The binder, a nanobody, covered a largely helical surface of a zinc finger CGNR domain-containing protein, where small and hydrophobic side chains lay among charged ones and loops lined the edges. All structures and binding effects described here were computed, not measured in a laboratory.

Target sequence: MLLVTCQNGDMVHVFKCGAPVLDFVGTLRARRNAVPTEMLTSPESLEAWFRESGLVDGDTPCKPSDVERAIALREAVYLLLVATLAGDDYDAAALELVNGTARTPSAVPQLTREGRRVDATPQQALSSIAREAVRLLGGPEAALLKECSRPECTQVYLDRSHGGRREWCAMDPCGNRIKAAAYRARKRTEARGASPARAASPSRSRR

Starting nanobody: DVQLQASGGGSVQAGGSLRLSCVASQNISRFRFMGWYRQVPGSQRERVALILYRITLYAGSVEGRFTISRDNAKNSIYLQMNNLKPEDSAVYYCRAKSLDDYWGQGTQVTVSS

Computed backbone of the complex, before any changes:
Amino acid sequence: MLLVTCQNGDMVHVFKCGAPVLDFVGTLRARRNAVPTEMLTSPESLEAWFRESGLVDGDTPCKPSDVERAIALREAVYLLLVATLAGDDYDAAALELVNGTARTPSAVPQLTREGRRVDATPQQALSSIAREAVRLLGGPEAALLKECSRPECTQVYLDRSHGGRREWCAMDPCGNRIKAAAYRARKRTEARGASPARAASPSRSRR
Amino acid sequence: DVQLQASGGGSVQAGGSLRLSCVASQNISRFRFMGWYRQVPGSQRERVALILYRITLYAGSVEGRFTISRDNAKNSIYLQMNNLKPEDSAVYYCRAKSLDDYWGQGTQVTVSS
């Protein structure tokens, strides 16, 4: 499976977090609001997510029970992400739900005359997402996981930036905050460069 | 700083019911998750139930008997414990997880044969 980088477009869903499973977790937004924003509101919204994520190429008819199963998997993965961010042990039930889903048949790519194609049931698509969670959390990229620094945003993303300096997810409006912070930092540097007295950072230089 | 106050413990005969309450000093929607844990002296705390968003998770030993719920308006979570057994006897703690980890003082549950 090719990793999909976050992109802007005309899609219903947003894919800006560095891995498809993190974009899946991001379908519940603003988790710390009194009423979080649920993007998996219907079978149709789940179908759109499967297609827009690139996991499946054809129609993936979903039932309301598939939506509930997707939400359960999403929240189990979120608990494992939170544990990883905190250096804590995994919750046993969340771990079993993810591993149990990963054990079922996944989406399987086929080669056709038009290229690579993936047709899958909702259950197969969810298995592929669970396997992606296993790969991410069980691999070296788990160390790159961060939660967006904006307190109102609860998005988990991969920071592949040089030196690990990324502080915000690329979602709107968090992306605007990255741009605004960079602008203010440049203006402070310009102002300090114009100031005749720039005090050394005394705590670091004294030690 | 978050304070959690657990209450509702007590003594009950096997087969009975209890309802635990945990009141937080802050808005509980801001936590990543909340839950109930229990501890018997000499053992580690074990997770009994967790709640996040609209998902609940239970220890296998209590599934079907215990129900965790949440009331955001009262900044509270609850644990309804039905069909109690002597092995459910423990100190029950509520937990709230943000970036930091907050624990209540605990409430004793004692189930007699």

Residues were numbered sequentially along each chain, not by an antibody scheme. Each design was compared with its parent sequence, the best one up to that point.

The first design changed R to N at position 30, in CDR1, and predicted affinity fell far below that of the starting sequence. The binder's R30 had only grazed the target's R32, yet the mutant could not be placed reliably. So marginal a contact did not explain the loss.

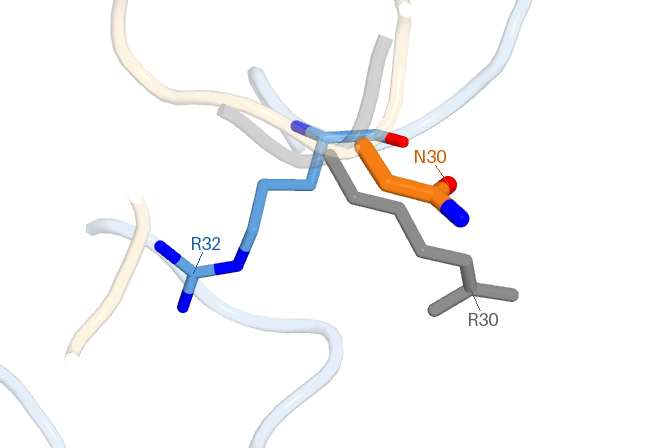
R to N at position 30 beside the target's R32, with the old side chain gray, the new one orange and target residues blue. The close-ups each come from a single predicted structure, whose polar contacts are dashed; some don't hold up in repeat predictions, and the text doesn't count them.

Changing S to F at position 29, also in CDR1, brought a predicted gain in binding. The serine had hydrogen-bonded to the backbone of the target's R32, whereas the phenylalanine rested against N33 and A34 in the same loop. Covering that loop with a ring was apparently worth more than the hydrogen bond. This design became the parent sequence.

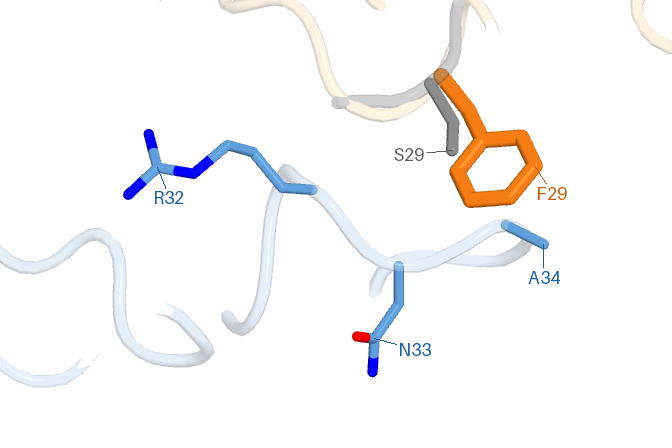
S to F at position 29, with the target's R32, N33 and A34.

With Y to I at position 53 and R to M at position 54, both in CDR2, the binder was expected to bind far less tightly. Its Y53 had lain against the target's L28, P36, E38, I71 and E75 and hydrogen-bonded to E38, while its R54 had formed a salt bridge with E68. No dependable complex emerged. The ring and the charge went together, so their costs could not be separated.

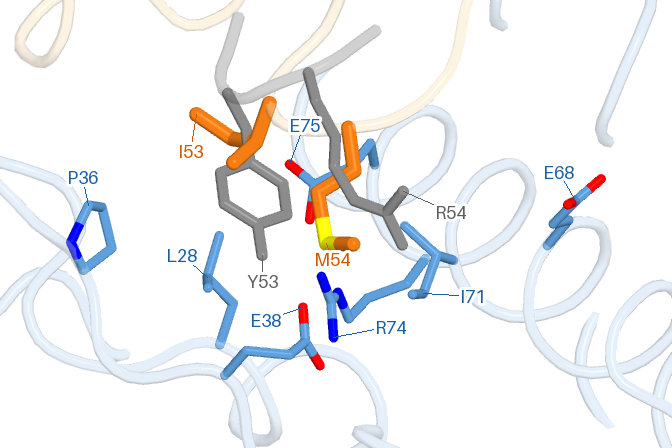
Y to I at position 53 and R to M at position 54, with target residues including L28, E38, E68 and I71.

After Y to S at position 53 alone, predicted affinity dropped sharply, and the binder's placement became uncertain. Serine kept a hydroxyl but was probably too short to fill the space between the target's L28 and I71.

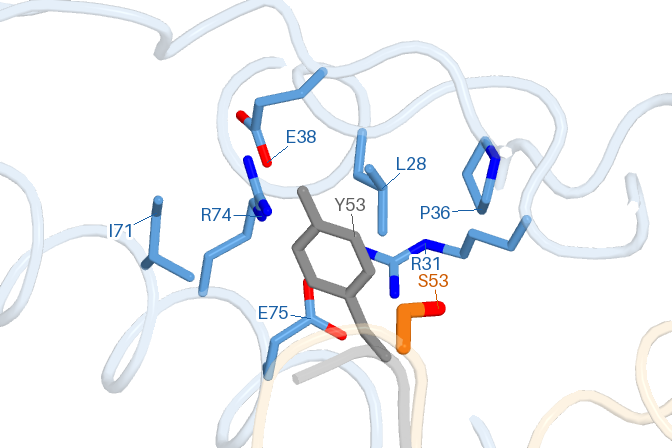
Y to S at position 53, with target residues including L28, P36, E38 and I71.

Combining F to M at position 29 with Y to W at position 53 caused a large loss in modelled binding. No reliable arrangement was found. Methionine removed the ring from the target's N33 and A34, and tryptophan may have been too bulky near L28 and P36, but either could have been responsible.

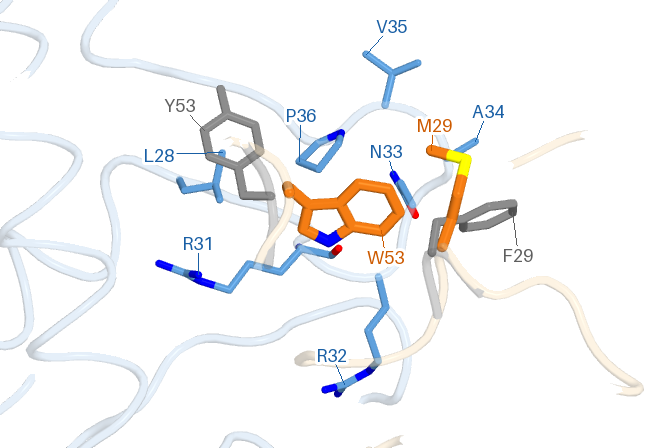
Y to W at position 53 and F to M at position 29, laid onto the parent's pose near target residues including L28, N33, A34 and P36.

Following L to H at position 52, in CDR2, the binder was predicted to hold the target less tightly. The leucine had sat against the target's E75 and L79. The binder now adopted a different pose, with histidine hydrogen-bonding to Y78 and E147 and touching Y78 and V82. The new polar bonds seemingly did not make up for losing the original nonpolar fit.

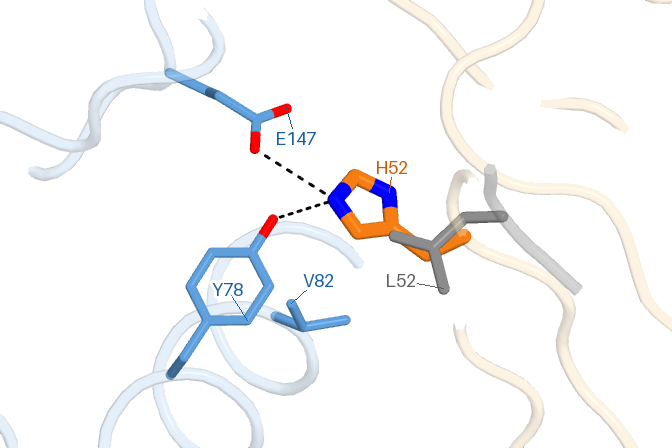
L to H at position 52, with the target's Y78, V82 and E147 and the old binder laid onto the new pose.

For F to W at position 29 together with L to Y at position 50, in CDR2, computed affinity was greatly diminished. The binder's F29 had met the target's N33 and A34, and its L50 had met L79 and D91. The mutant had no convincing placement. Both side chains grew, so crowding was plausible at either site.

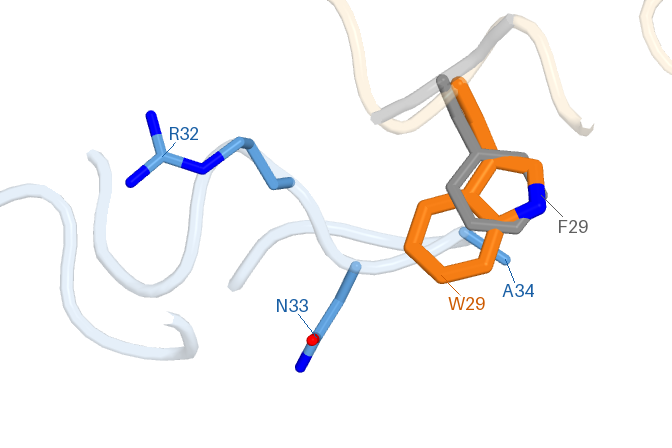
F to W at position 29, laid onto the parent's pose beside the target's R32, N33 and A34.

Changing I to K at position 55, in CDR2, produced a large predicted loss. The isoleucine had nestled against the target's I71, A72 and E75, and with lysine the complex could not be modelled with confidence. Despite the nearby glutamate, this helical patch probably suited a compact nonpolar group better than a long charged one.

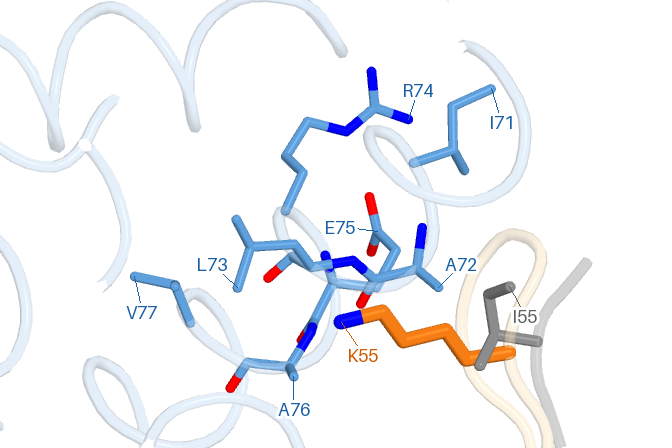
I to K at position 55, laid onto the parent's pose along target residues I71 to V77.

With I to V at position 55 and L to K at position 99, in CDR3, the binder was expected to bind more tightly. Valine stayed in touch with the target's E75 but lost isoleucine's contacts with I71 and A72, and neither residue at position 99 touched the target consistently. The contacts did not account for the gain, and neither mutation was tested alone. Both entered the parent sequence.

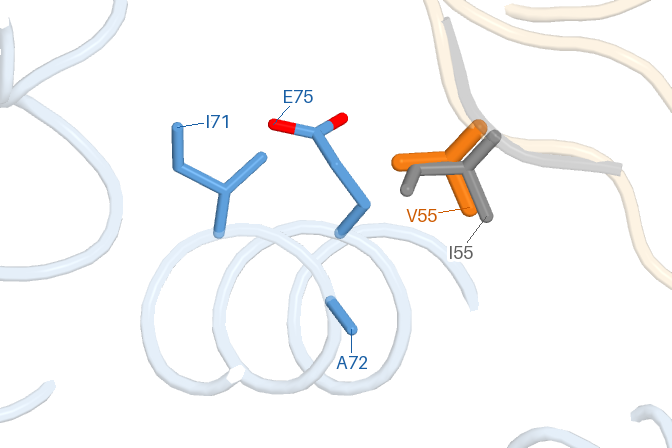
I to V at position 55, with the target's I71, A72 and E75.

Predicted affinity rose with L to F at position 57, in CDR2. Leucine had reached only the target's A93, while phenylalanine spread over A76, L79, A93 and A94. The small alanines likely left room for a broad ring to bury nonpolar surface. The binder's Y53 also regained contact with the target's I71, as did V55 with A72. This design became the parent sequence.

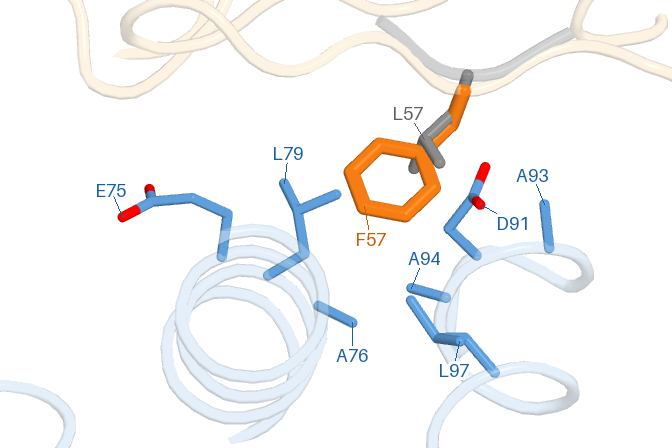
L to F at position 57, with target residues including A76, L79, A93 and A94.

Changing F to S at position 29 led to a large loss in computed binding. Serine restored the hydrogen bond to the backbone of the target's R32 but gave up N33 and A34. Elsewhere, the binder's F57 picked up the target's E75, and Y53 lost I71. The reversal supported the idea that the ring mattered more than the hydrogen bond.

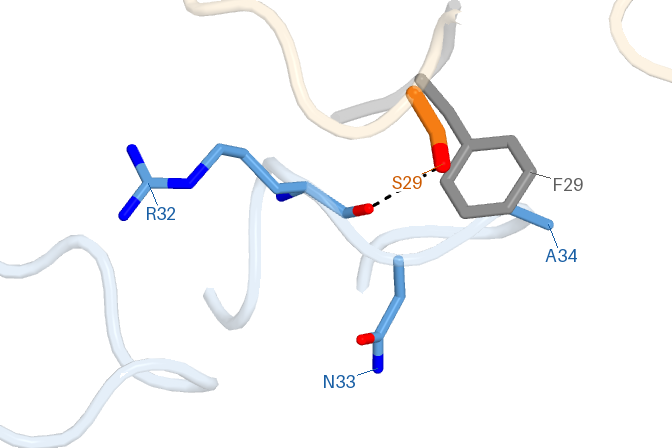
F to S at position 29, with the target's R32, N33 and A34.

After F to D at position 29, the binder was predicted to bind much more weakly, and its position on the target was unresolved. A carboxylate might have paired with the target's R32, but a short charged side chain was probably a poor substitute for a ring over N33 and A34.

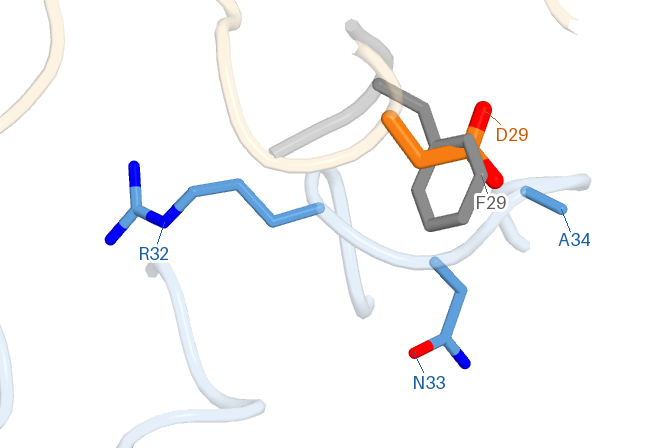
F to D at position 29, laid onto the parent's pose beside the target's R32, N33 and A34.

With Y to F at position 53, predicted affinity stayed about level. Phenylalanine kept the target's L28 and I71, but lost the contacts with P36, E38 and E75, including the hydrogen bond to E38. Set beside the serine result, this suggested that the ring did most of the work. The parent sequence kept its tyrosine.

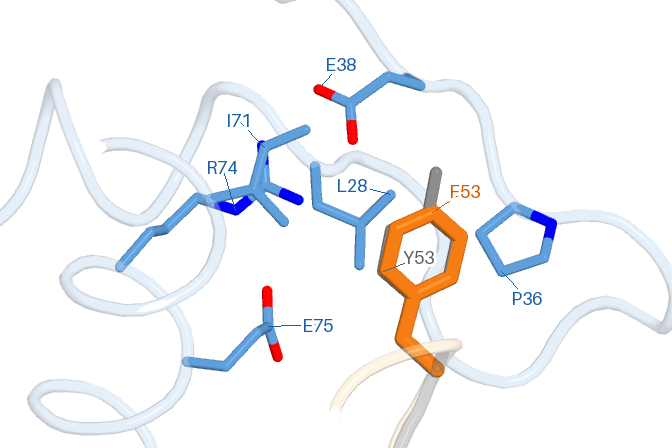
Y to F at position 53, with target residues including L28, E38 and I71.

Changing R to L at position 30 made little difference to modelled binding and was not carried forward. Like arginine, leucine only brushed the target's R32. A positive charge therefore seemed unnecessary here, leaving the earlier asparagine result unexplained.

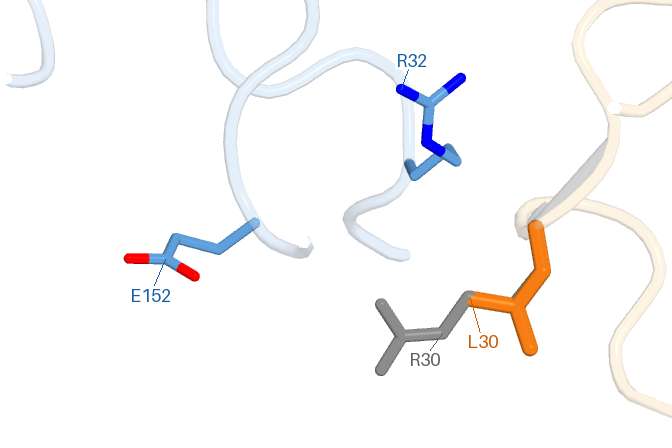
R to L at position 30, with the target's R32 and E152.

Following R to F at position 54, the binder was expected to bind less tightly. The salt bridge with the target's E68 gave way to a ring contact with I71. The binder's F29 gained the target's R32, but Y53 lost I71 and V55 lost A72. The mutation probably cost both a useful charge pair and some of its neighbours' fit, and the arginine stayed.

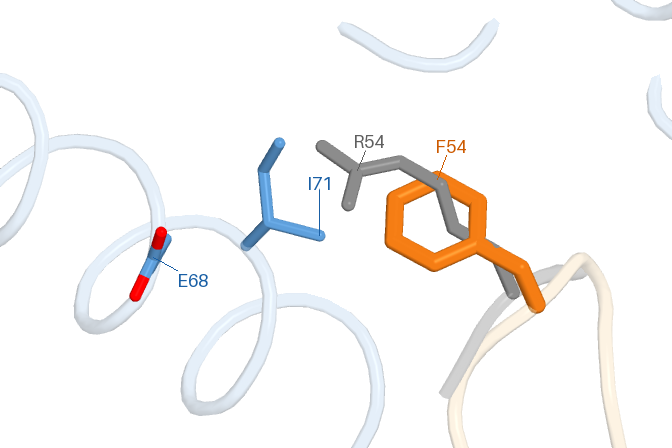
R to F at position 54, with the target's E68 and I71.

With F to Y at position 29, the parent's predicted affinity was roughly retained. Tyrosine lay on the target's N33 and A34 as phenylalanine had, so the added hydroxyl appeared tolerated but offered no clear benefit. The parent sequence was unchanged.

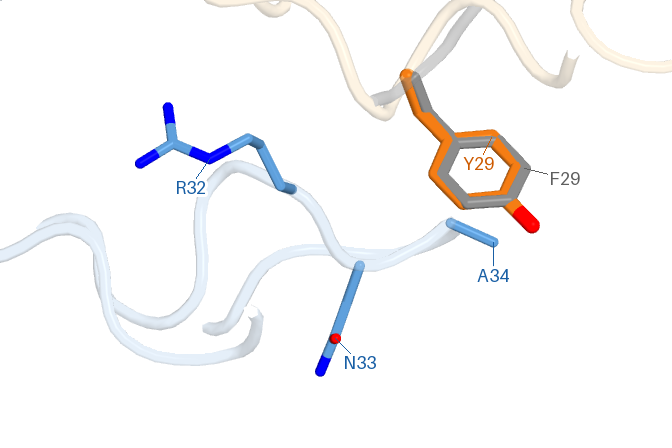
F to Y at position 29, with the target's R32, N33 and A34.

The best design overall carried S to F at position 29, I to V at position 55, L to F at position 57 and L to K at position 99. It was predicted to bind far better than the starting nanobody, with a confidently modelled interface.

Final sequence: DVQLQASGGGSVQAGGSLRLSCVASQNIFRFRFMGWYRQVPGSQRERVALILYRVTFYAGSVEGRFTISRDNAKNSIYLQMNNLKPEDSAVYYCRAKSKDDYWGQGTQVTVSS

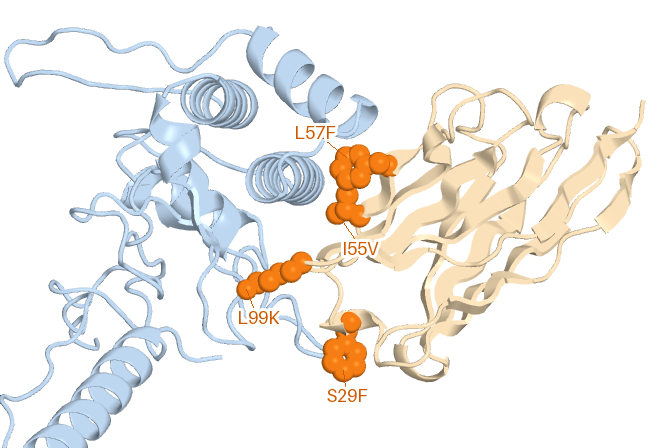
The whole final complex, with the target pale blue, the binder pale orange and side chains that differ from the start as orange spheres.

Overall, the predictions favored aromatic rings at three binder positions: F or Y at 29 over the target's N33 and A34, Y or F at 53 against L28 and I71, and F at 57 across A76, L79, A93 and A94. Between them they favored nonpolar side chains, with L at 52 near the target's L79 and a compact residue such as V at 55 beside I71 and A72. Arginine at 54 was preferred to phenylalanine, probably for its pairing with the target's E68. The binder's R32, R47, R95 and K97 also formed salt bridges, with the target's E147, D91 and D88, though these were never varied. The substitutions to avoid were small polar or acidic residues at 29, asparagine at 30, histidine at 52, serine at 53 and lysine at 55.